Client: The target is a phosphoribosyltransferase domain-containing protein from the Patescibacteria group.

Target sequence: MEYYTLTIGSLKRELPLVLISPKLKIASVNLLGDRQMVEELSKMLSDKIKNIEFDFLVGPEVKVLPILHEISKILKKQRYVVCRKRIYGYMVLPVISKEKPGLVLDGRDAKLISGKKVLVLDDVVSTGRTIKTVDSLMARTNAKVVGHASLFKQGNKSDSMVTDLIYLIKLPLFPA

Starting minibinder: GKKVEKEFEKLFDDGFDELEGLVIFLDDQAQEIYYDMFQDIYEKHKKELDKNGKFDEKQIKKDLEKLLSDVKAALKQ

Structure prediction before any mutation:
């Protein structure tokens, strides 16, 4: 197994290189359970977005959830909003994006953010497709997307789709 | 008309279901890339349908099989 070494201050992590086509590998990021790295990266990203005026962070499940929580804590936001991959039984009048695969928002969250400013957050942005699906869902709720942020940008494919992405670290693409 | 469009959408719905059944086992960063490739294939053929009122089922199946082959190769590592 080949690895890419990610170094953030004194923290080092080995990211496995995974094949995505016969000619291409990517460094796989999984911060679930990694409290130290979540705290450090959230602090760094919070500093980059703290001057943007917004009411709520919004992001897609699952891997960004610890980051959404930690940054909301740092910036003293009472809530953040999670876009889910399916309709779940707790949801009331869910709002559904048109994309395939799409994203779903509980109607109570949709009501909360309607007419409000939101900042869209993901852990890794690769093609930008997931970010644009969140944008589509936000438009259906009448929330105003005021920015897009991520911890990582993988390659440059997202540049034409998400032109205002604030990110911390660029992850390269690797030949296979 | 409506019948051709329904057949077109069913072909891609079936293709999407097959793709999803495989990509779910890949890294989620890879999943996003493969879904984007699927969308590119869909849009290419949707433009032809909209322009000509018909679609090339053989070419669609060929494009989708190539994509699935790449996913299967990724799953073997």
């Amino acid at each position: 197994m080949e690895y890419y070494t990610l170094t953030i201050g004194s923290l080092k992590r080995e990211l496995p290189l995974v094949l995505i086509s016969p000619k291409l590998k990517i460094a796989s990021v999984n911060l679930l359970g990694d409290r130290q790295m979540v705290e450090e990266l959230s602090k760094m990203l919070s500093d980059k977005i703290k001057n943007i005026e917004f009411d709520f962070l919004v992001g897609p499940e699952v891997k960004v959830l610890p980051i959404l929580h930690e940054i909301s804590k740092i910036l003293k936001k009472q809530r953040y909003v999670v876009c889910r991959k399916r309709i779940y039984g707790y949801m009331v009048l869910p709002v559904i994006s048109k994309e395939k695969p799409g994203l779903v928002l509980d109607g109570r969250d949709a009501k909360l953010i309607s007419g409000k400013k939101v900042l869209v957050l993901d852990d890794v942005v690769s093609t930008g497709r997931t970010i644009k699906t969140v944008d589509s869902l936000m438009a259906r709720t009448n929330a105003k997307v005021v920015g897009h942020a991520s911890l990582f940008k993988q390659g440059n494919k997202s540049d034409s789709m998400v032109t205002d992405l604030i990110y911390l670290i660029k992850l390269p693409l690797f030949p296979a | 008309g409506k019948k051709v469009e329904k057949e077109f959408e069913k072909l891609f719905d079936d293709g999407f279901d097959e793709l999803e059944g495989l990509v779910i086992f890949l890294d989620d960063q890879a999943q996003e890339i493969y879904y984007d490739m699927f969308q590119d294939i869909y849009e290419k053929h949707k433009k032809e349908l909209d322009k000509n009122g018909k679609f090339d089922e053989k070419q669609i199946k060929k494009d989708l099989e190539k994509l699935l082959s790449d996913v299967k190769a990724a799953l073997k590592q």

Consultant: All structures and binding outcomes here are computed predictions, not measurements.

Client: The binder's Ile33 rests against target Ile20. Tighter or looser binding after I33H?

Consultant: Tighter, by prediction, so this mutant becomes the parent. His33 keeps the Ile20 contact, reaches target Ser126 and Thr127, and hydrogen-bonds to Ser126. That added polar contact may explain the gain, though neighboring hydrogen bonds also shift.

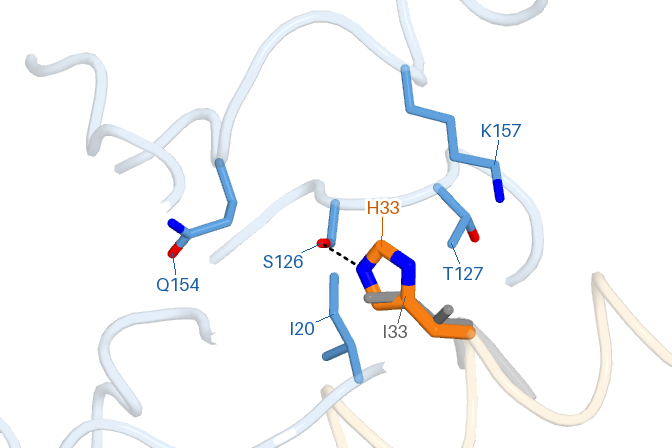
I33H with target Ile20, Ser126 and Thr127, showing the old side chain in gray, the new in orange and target residues in blue. The close-ups each come from a single predicted structure, whose polar contacts are dashed; the text follows the consensus of the predictions, so the two can differ.

Client: Asp70, in the binder's third helix, touches target Pro22. Does D70Y enhance binding?

Consultant: No, predicted binding is essentially unaltered, and the parent stays. Tyr70 meets the same proline, where the larger ring apparently adds little.

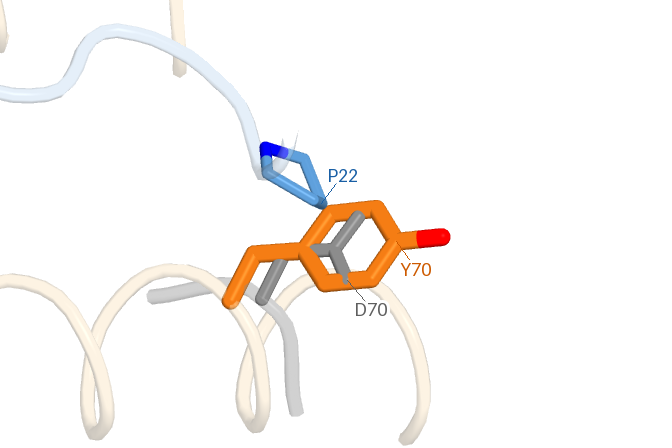
D70Y beside target Pro22.

Client: Binder Ala30, in the second helix, grazes target Leu19, Ile20 and Ile26, while Asp70 touches Pro22. What happens with A30P/D70Y?

Consultant: Predicted binding improves, making this the parent. Pro30 sits against target Ile20, Tyr70 covers Ser21 and Pro22, and binder Asp27 trades a hydrogen bond to target Ser28 for a salt bridge with Lys63. Since D70Y alone changes little, the gain probably needs the proline, alone or with the tyrosine. Its rigid ring may steady the start of the helix.

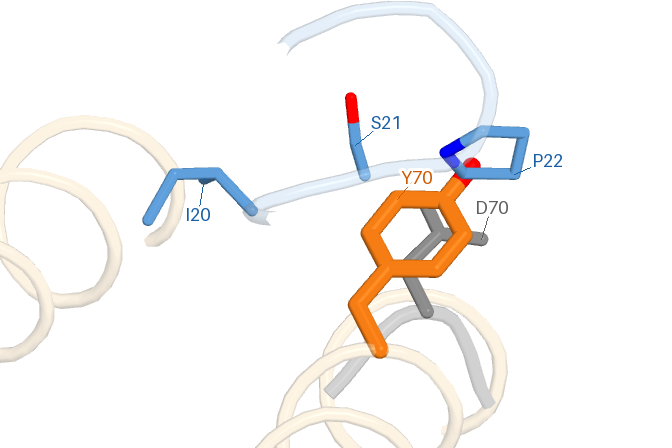
The D70Y mutation of A30P/D70Y, with target Ile20, Ser21 and Pro22.

Client: Binder Ile24 brushes target Arg86, and binder Asp28 pairs with target Lys63 while lying near the like-charged Asp123. Does I24V/D28N bring stronger binding than the parent's?

Consultant: No, modelled binding weakens sharply, so both mutations are dropped. Val24 has no lasting contact, and Asn28 hydrogen-bonds to target Lys85 instead of forming a salt bridge. Binder Asp36 also loses target Arg129. Removing a negative charge beside these lysines is a plausible cause, but the two mutations aren't separated here.

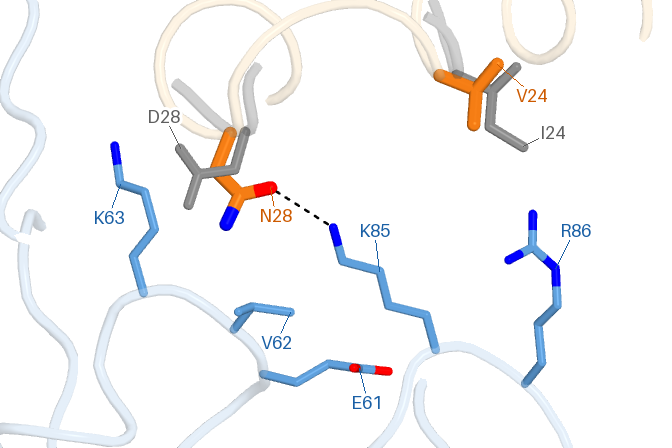
I24V/D28N with target Lys63, Lys85 and Arg86.

Client: The parent's His33 touches target Ile20, Ile26 and Thr127 and hydrogen-bonds to Ser126. Give me a call on H33I: keep, cut, or indifferent?

Consultant: Keep; computed binding improves, leaving a parent with just A30P/D70Y. The restored Ile33 lies against target Ile20 and Ile26, a good hydrophobic match. Yet histidine is favored in the starting design, so the preference seems to depend on the accompanying mutations. The contacts don't clearly explain the reversal.

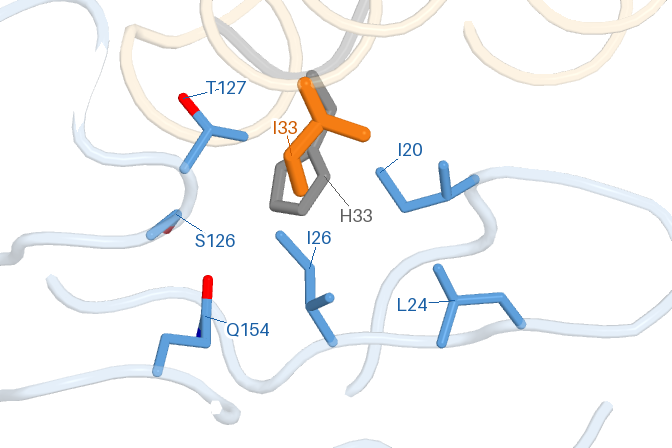
H33I among target Ile20, Ile26, Ser126 and Thr127.

Client: Binder Tyr34 touches target Ile20, and binder Gln77 touches Val18 and Leu19. They hydrogen-bond to the backbones of Ile20 and Leu19, respectively. Tell me plainly whether Y34V/Q77L helps or harms.

Consultant: It harms predicted binding severely, and the parent stays. The mutant has no reliable placement on the target, so its contacts are unknown. Neither new side chain can hydrogen-bond, which may loosen the hold on that strand, though either mutation could be responsible.

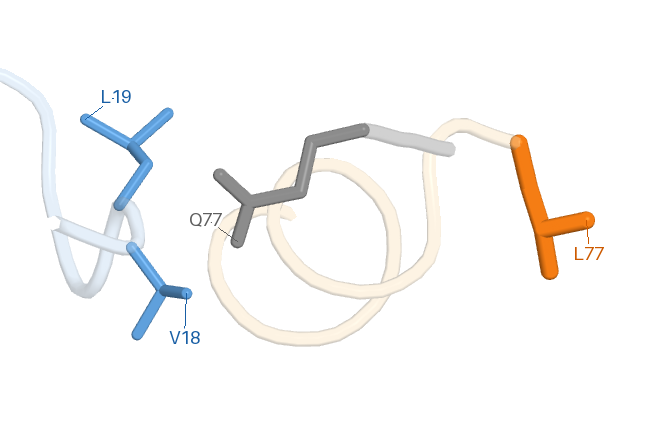
Q77L from Y34V/Q77L, overlaid on the parent's pose beside target Val18 and Leu19.

Client: In the current parent, Asp28 forms a salt bridge with target Lys85. Tighter or looser after D28V?

Consultant: Much looser in the model, so Asp28 stays. Valine only skims target Lys85 and Thr130, and the binder's neighboring Gln29 loses its hydrogen bonds to target Ala27, Val29 and Gln154. The aspartate probably both matches the local positive charge and helps position its neighbor.

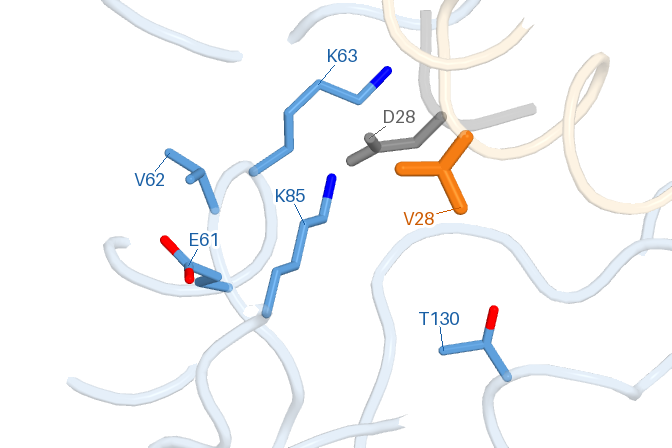
D28V with target Lys63, Lys85 and Thr130.

Client: Binder Gln29 lies against target Ile26 and Val124, hydrogen-bonding to Gln154 and the backbones of Ala27 and Val29. Does Q29R enhance binding?

Consultant: No, expected binding is about the same, and the parent stands. Arg29 still touches target Val124, bonds to its backbone, and forms salt bridges with Asp122 and Asp123. These new interactions seem to compensate for the lost glutamine network without surpassing it.

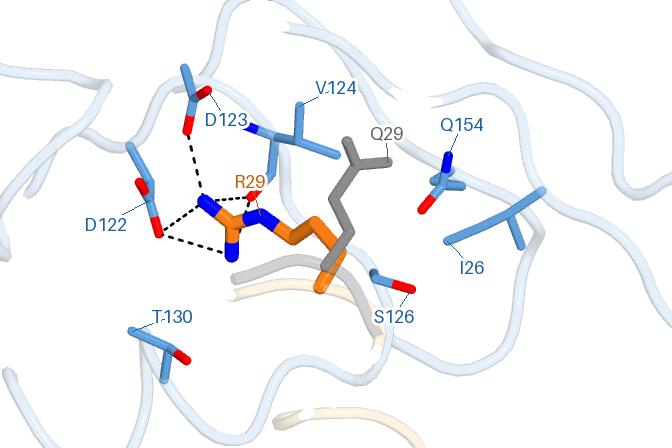
Q29R with target Asp122, Asp123, Val124 and Gln154.

Client: Binder Ile33 nestles against target Ile20 and Ile26. What happens when the binder carries I33M?

Consultant: Binding is predicted to stay level, so isoleucine remains. Met33 touches the same target residues, suggesting that either hydrophobic side chain can cover this patch.

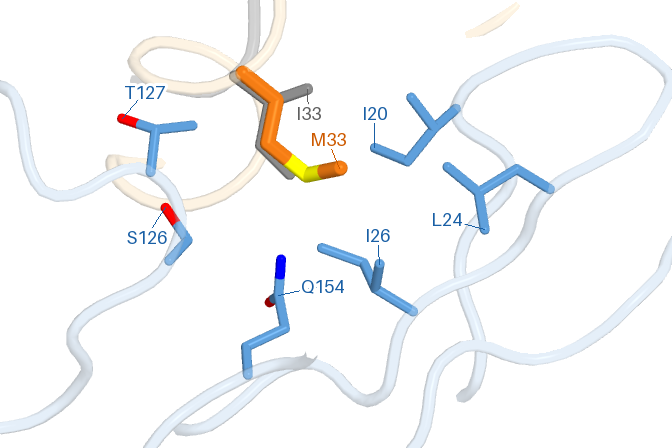
I33M with target Ile20, Ile26 and Ser126.

Client: Phe16, in the binder's first helix, contacts target Lys100 and Pro101, while binder Tyr70 covers Ser21 and Pro22. Does F16H/Y70W bind more strongly than the parent?

Consultant: No; computed binding roughly matches, and neither mutation is kept. His16 gives up Pro101 but still touches Lys100 and hydrogen-bonds to its backbone, while Trp70 covers what tyrosine does. Both sites may tolerate other rings, although opposing effects could be cancelling.

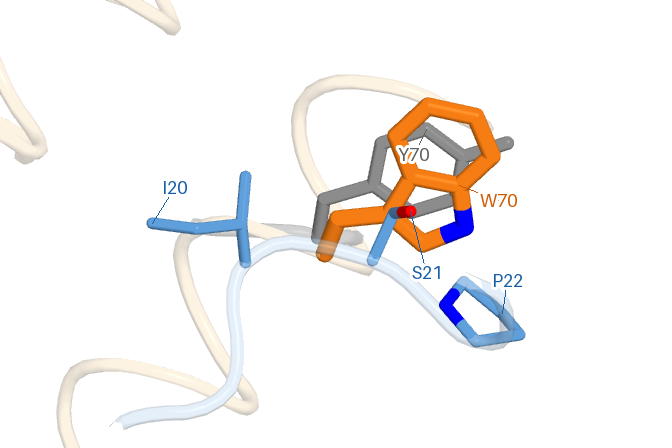
The Y70W mutation of F16H/Y70W, with target Ile20, Ser21 and Pro22.

Client: Binder Gln29 hydrogen-bonds to target Ala27, Val29 and Gln154, and binder Tyr34 to target Ile20. Your call on Q29F/Y34L: keep, cut, or indifferent?

Consultant: Cut; predicted binding worsens greatly, and no trustworthy bound arrangement emerges. Both replacements remove hydrogen-bonding groups, which could leave polar target atoms without partners. The cost can't be assigned to either alone.

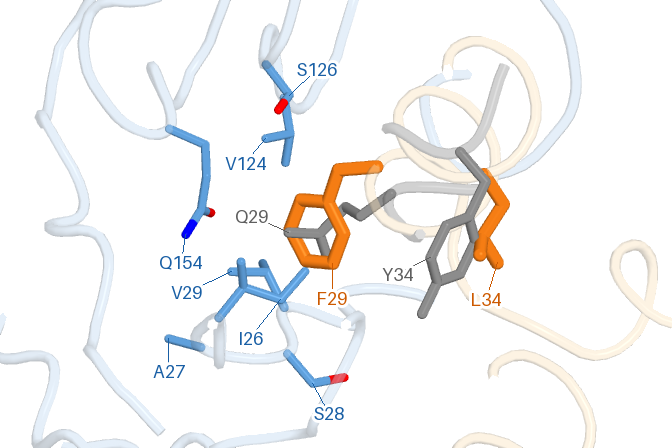
Q29F/Y34L with target Ile26, Ala27, Val29, Val124 and Gln154.

Client: Binder Gln29 has that same network, and binder Ile33 leans on target Ile20 and Ile26. Plainly, does Q29K/I33G help or harm?

Consultant: It harms modelled binding badly, so the parent is unchanged. Lys29 pairs with target Asp122 and bonds to the Val124 backbone, while Gly33 hardly reaches Ile20. Binder Tyr34 also loses its hydrogen bond to Ile20. Glycine removes hydrophobic bulk and can destabilize a helix, but lysine may also be an inadequate substitute for glutamine.

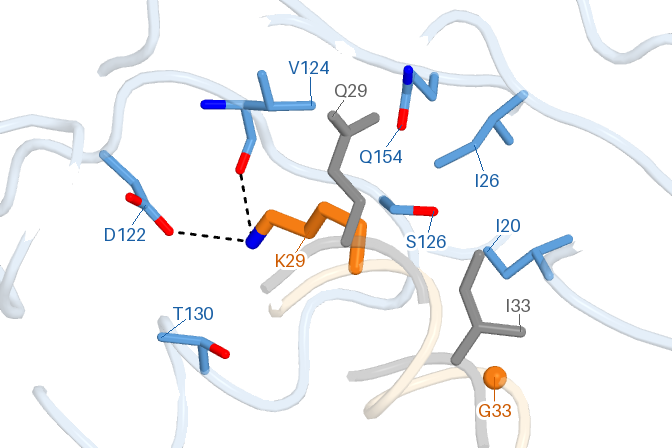
Q29K/I33G with target Ile20, Ile26, Asp122 and Val124.

Client: Binder Asp36 touches target Thr127 and Arg129 and forms a salt bridge with Lys157. Binder Ala74 just grazes target Leu19. Tighter or looser after D36E/A74V?

Consultant: Far looser, by prediction, and neither is retained. Glu36 keeps Thr127 but switches its salt bridge to Arg129. Val74 makes only glancing contact with target Leu19 and Ile20, and binder Gln77 no longer rests against Val18 and Leu19. Either the redirected charge or the disturbed binder tail could be to blame.

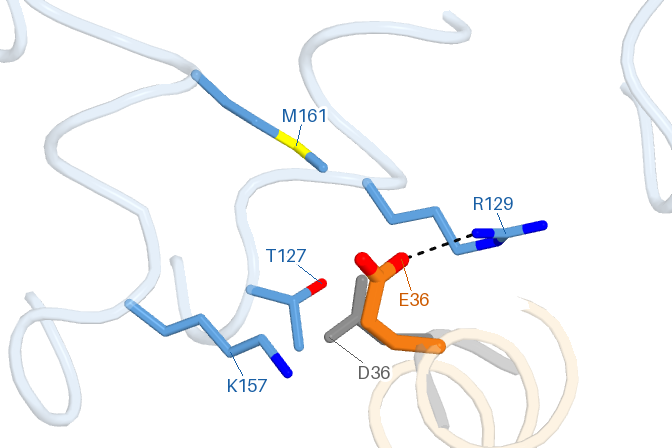
The D36E mutation of D36E/A74V, with target Thr127, Arg129 and Lys157.

Client: Binder Tyr35 sits against target Pro101. Does Y35W enhance binding?

Consultant: No, computed binding is about level, so tyrosine stays. Trp35 meets the same proline, and its larger ring finds no additional partner.

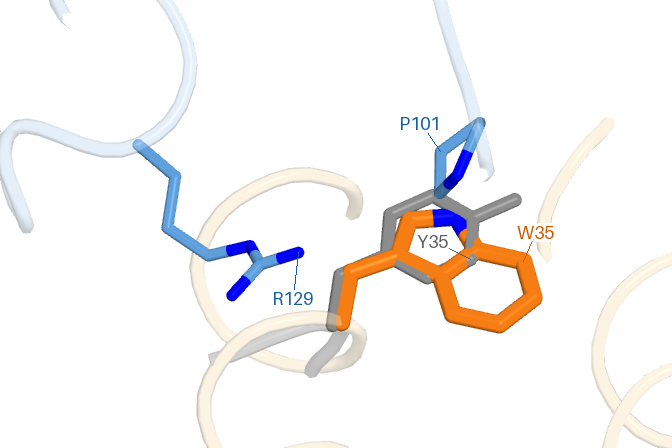
Y35W with target Pro101 and Arg129.

Client: Asp27, in the loop before the binder's second helix, forms a salt bridge with target Lys63. What happens with D27Q?

Consultant: Binding is expected to deteriorate steeply, so Asp27 stays. The model cannot place this mutant with any certainty. Losing the charge pair is a likely reason, though the short aspartate may also help shape the loop.

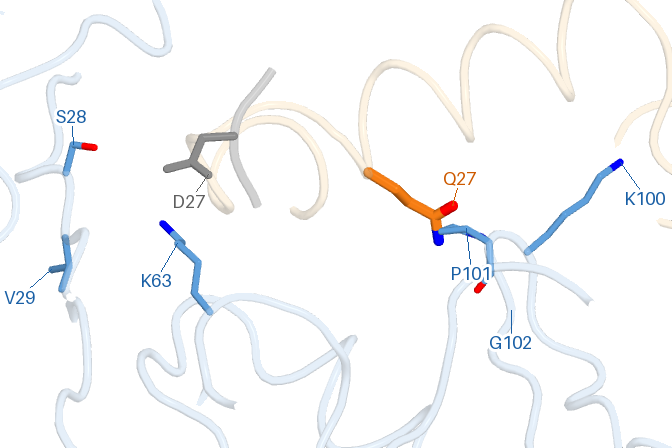
D27Q overlaid on the parent's pose, with target Ser28, Lys63 and Lys100.

Client: Which design comes out best, and what does this target want?

Consultant: The A30P/D70Y mutant, which has a confidently modelled interface and is predicted to bind far better than the starting design.

Its sequence: GKKVEKEFEKLFDDGFDELEGLVIFLDDQPQEIYYDMFQDIYEKHKKELDKNGKFDEKQIKKDLEKLLSYVKAALKQ

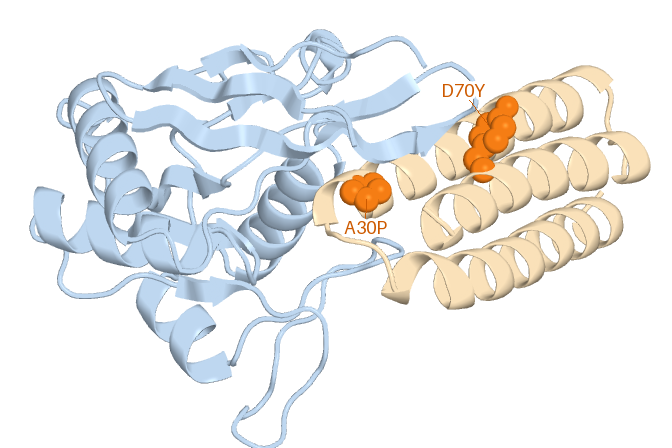
The whole complex, with the target pale blue, the binder pale orange and the A30P/D70Y side chains as orange spheres.

Consultant: The predictions favor an interface built on the binder's second helix and the loop before it. Acidic side chains at 27 and 28, facing target Lys63 and Lys85, have the clearest support, since a neutral replacement at either is very costly. Binder Asp36 and Asp40 pair with target Lys157, and binder Glu32 hydrogen-bonds to the backbone of target Ser126, Thr127 and Thr130, though no mutant isolates those roles.

Position 29 suits a long polar side chain, glutamine or arginine. Alongside Pro30 and Tyr70, position 33 suits isoleucine or methionine against target Ile20 and Ile26. Rings at 16, 35 and 70 lie on target prolines, and the alternative rings bring no predicted gain.

Beyond preserving those charges, the predictions argue against stripping hydrogen-bonding groups from Gln29, Tyr34 and Gln77, against glycine at 33, and against D36E/A74V, though each of these warnings rests on paired mutations.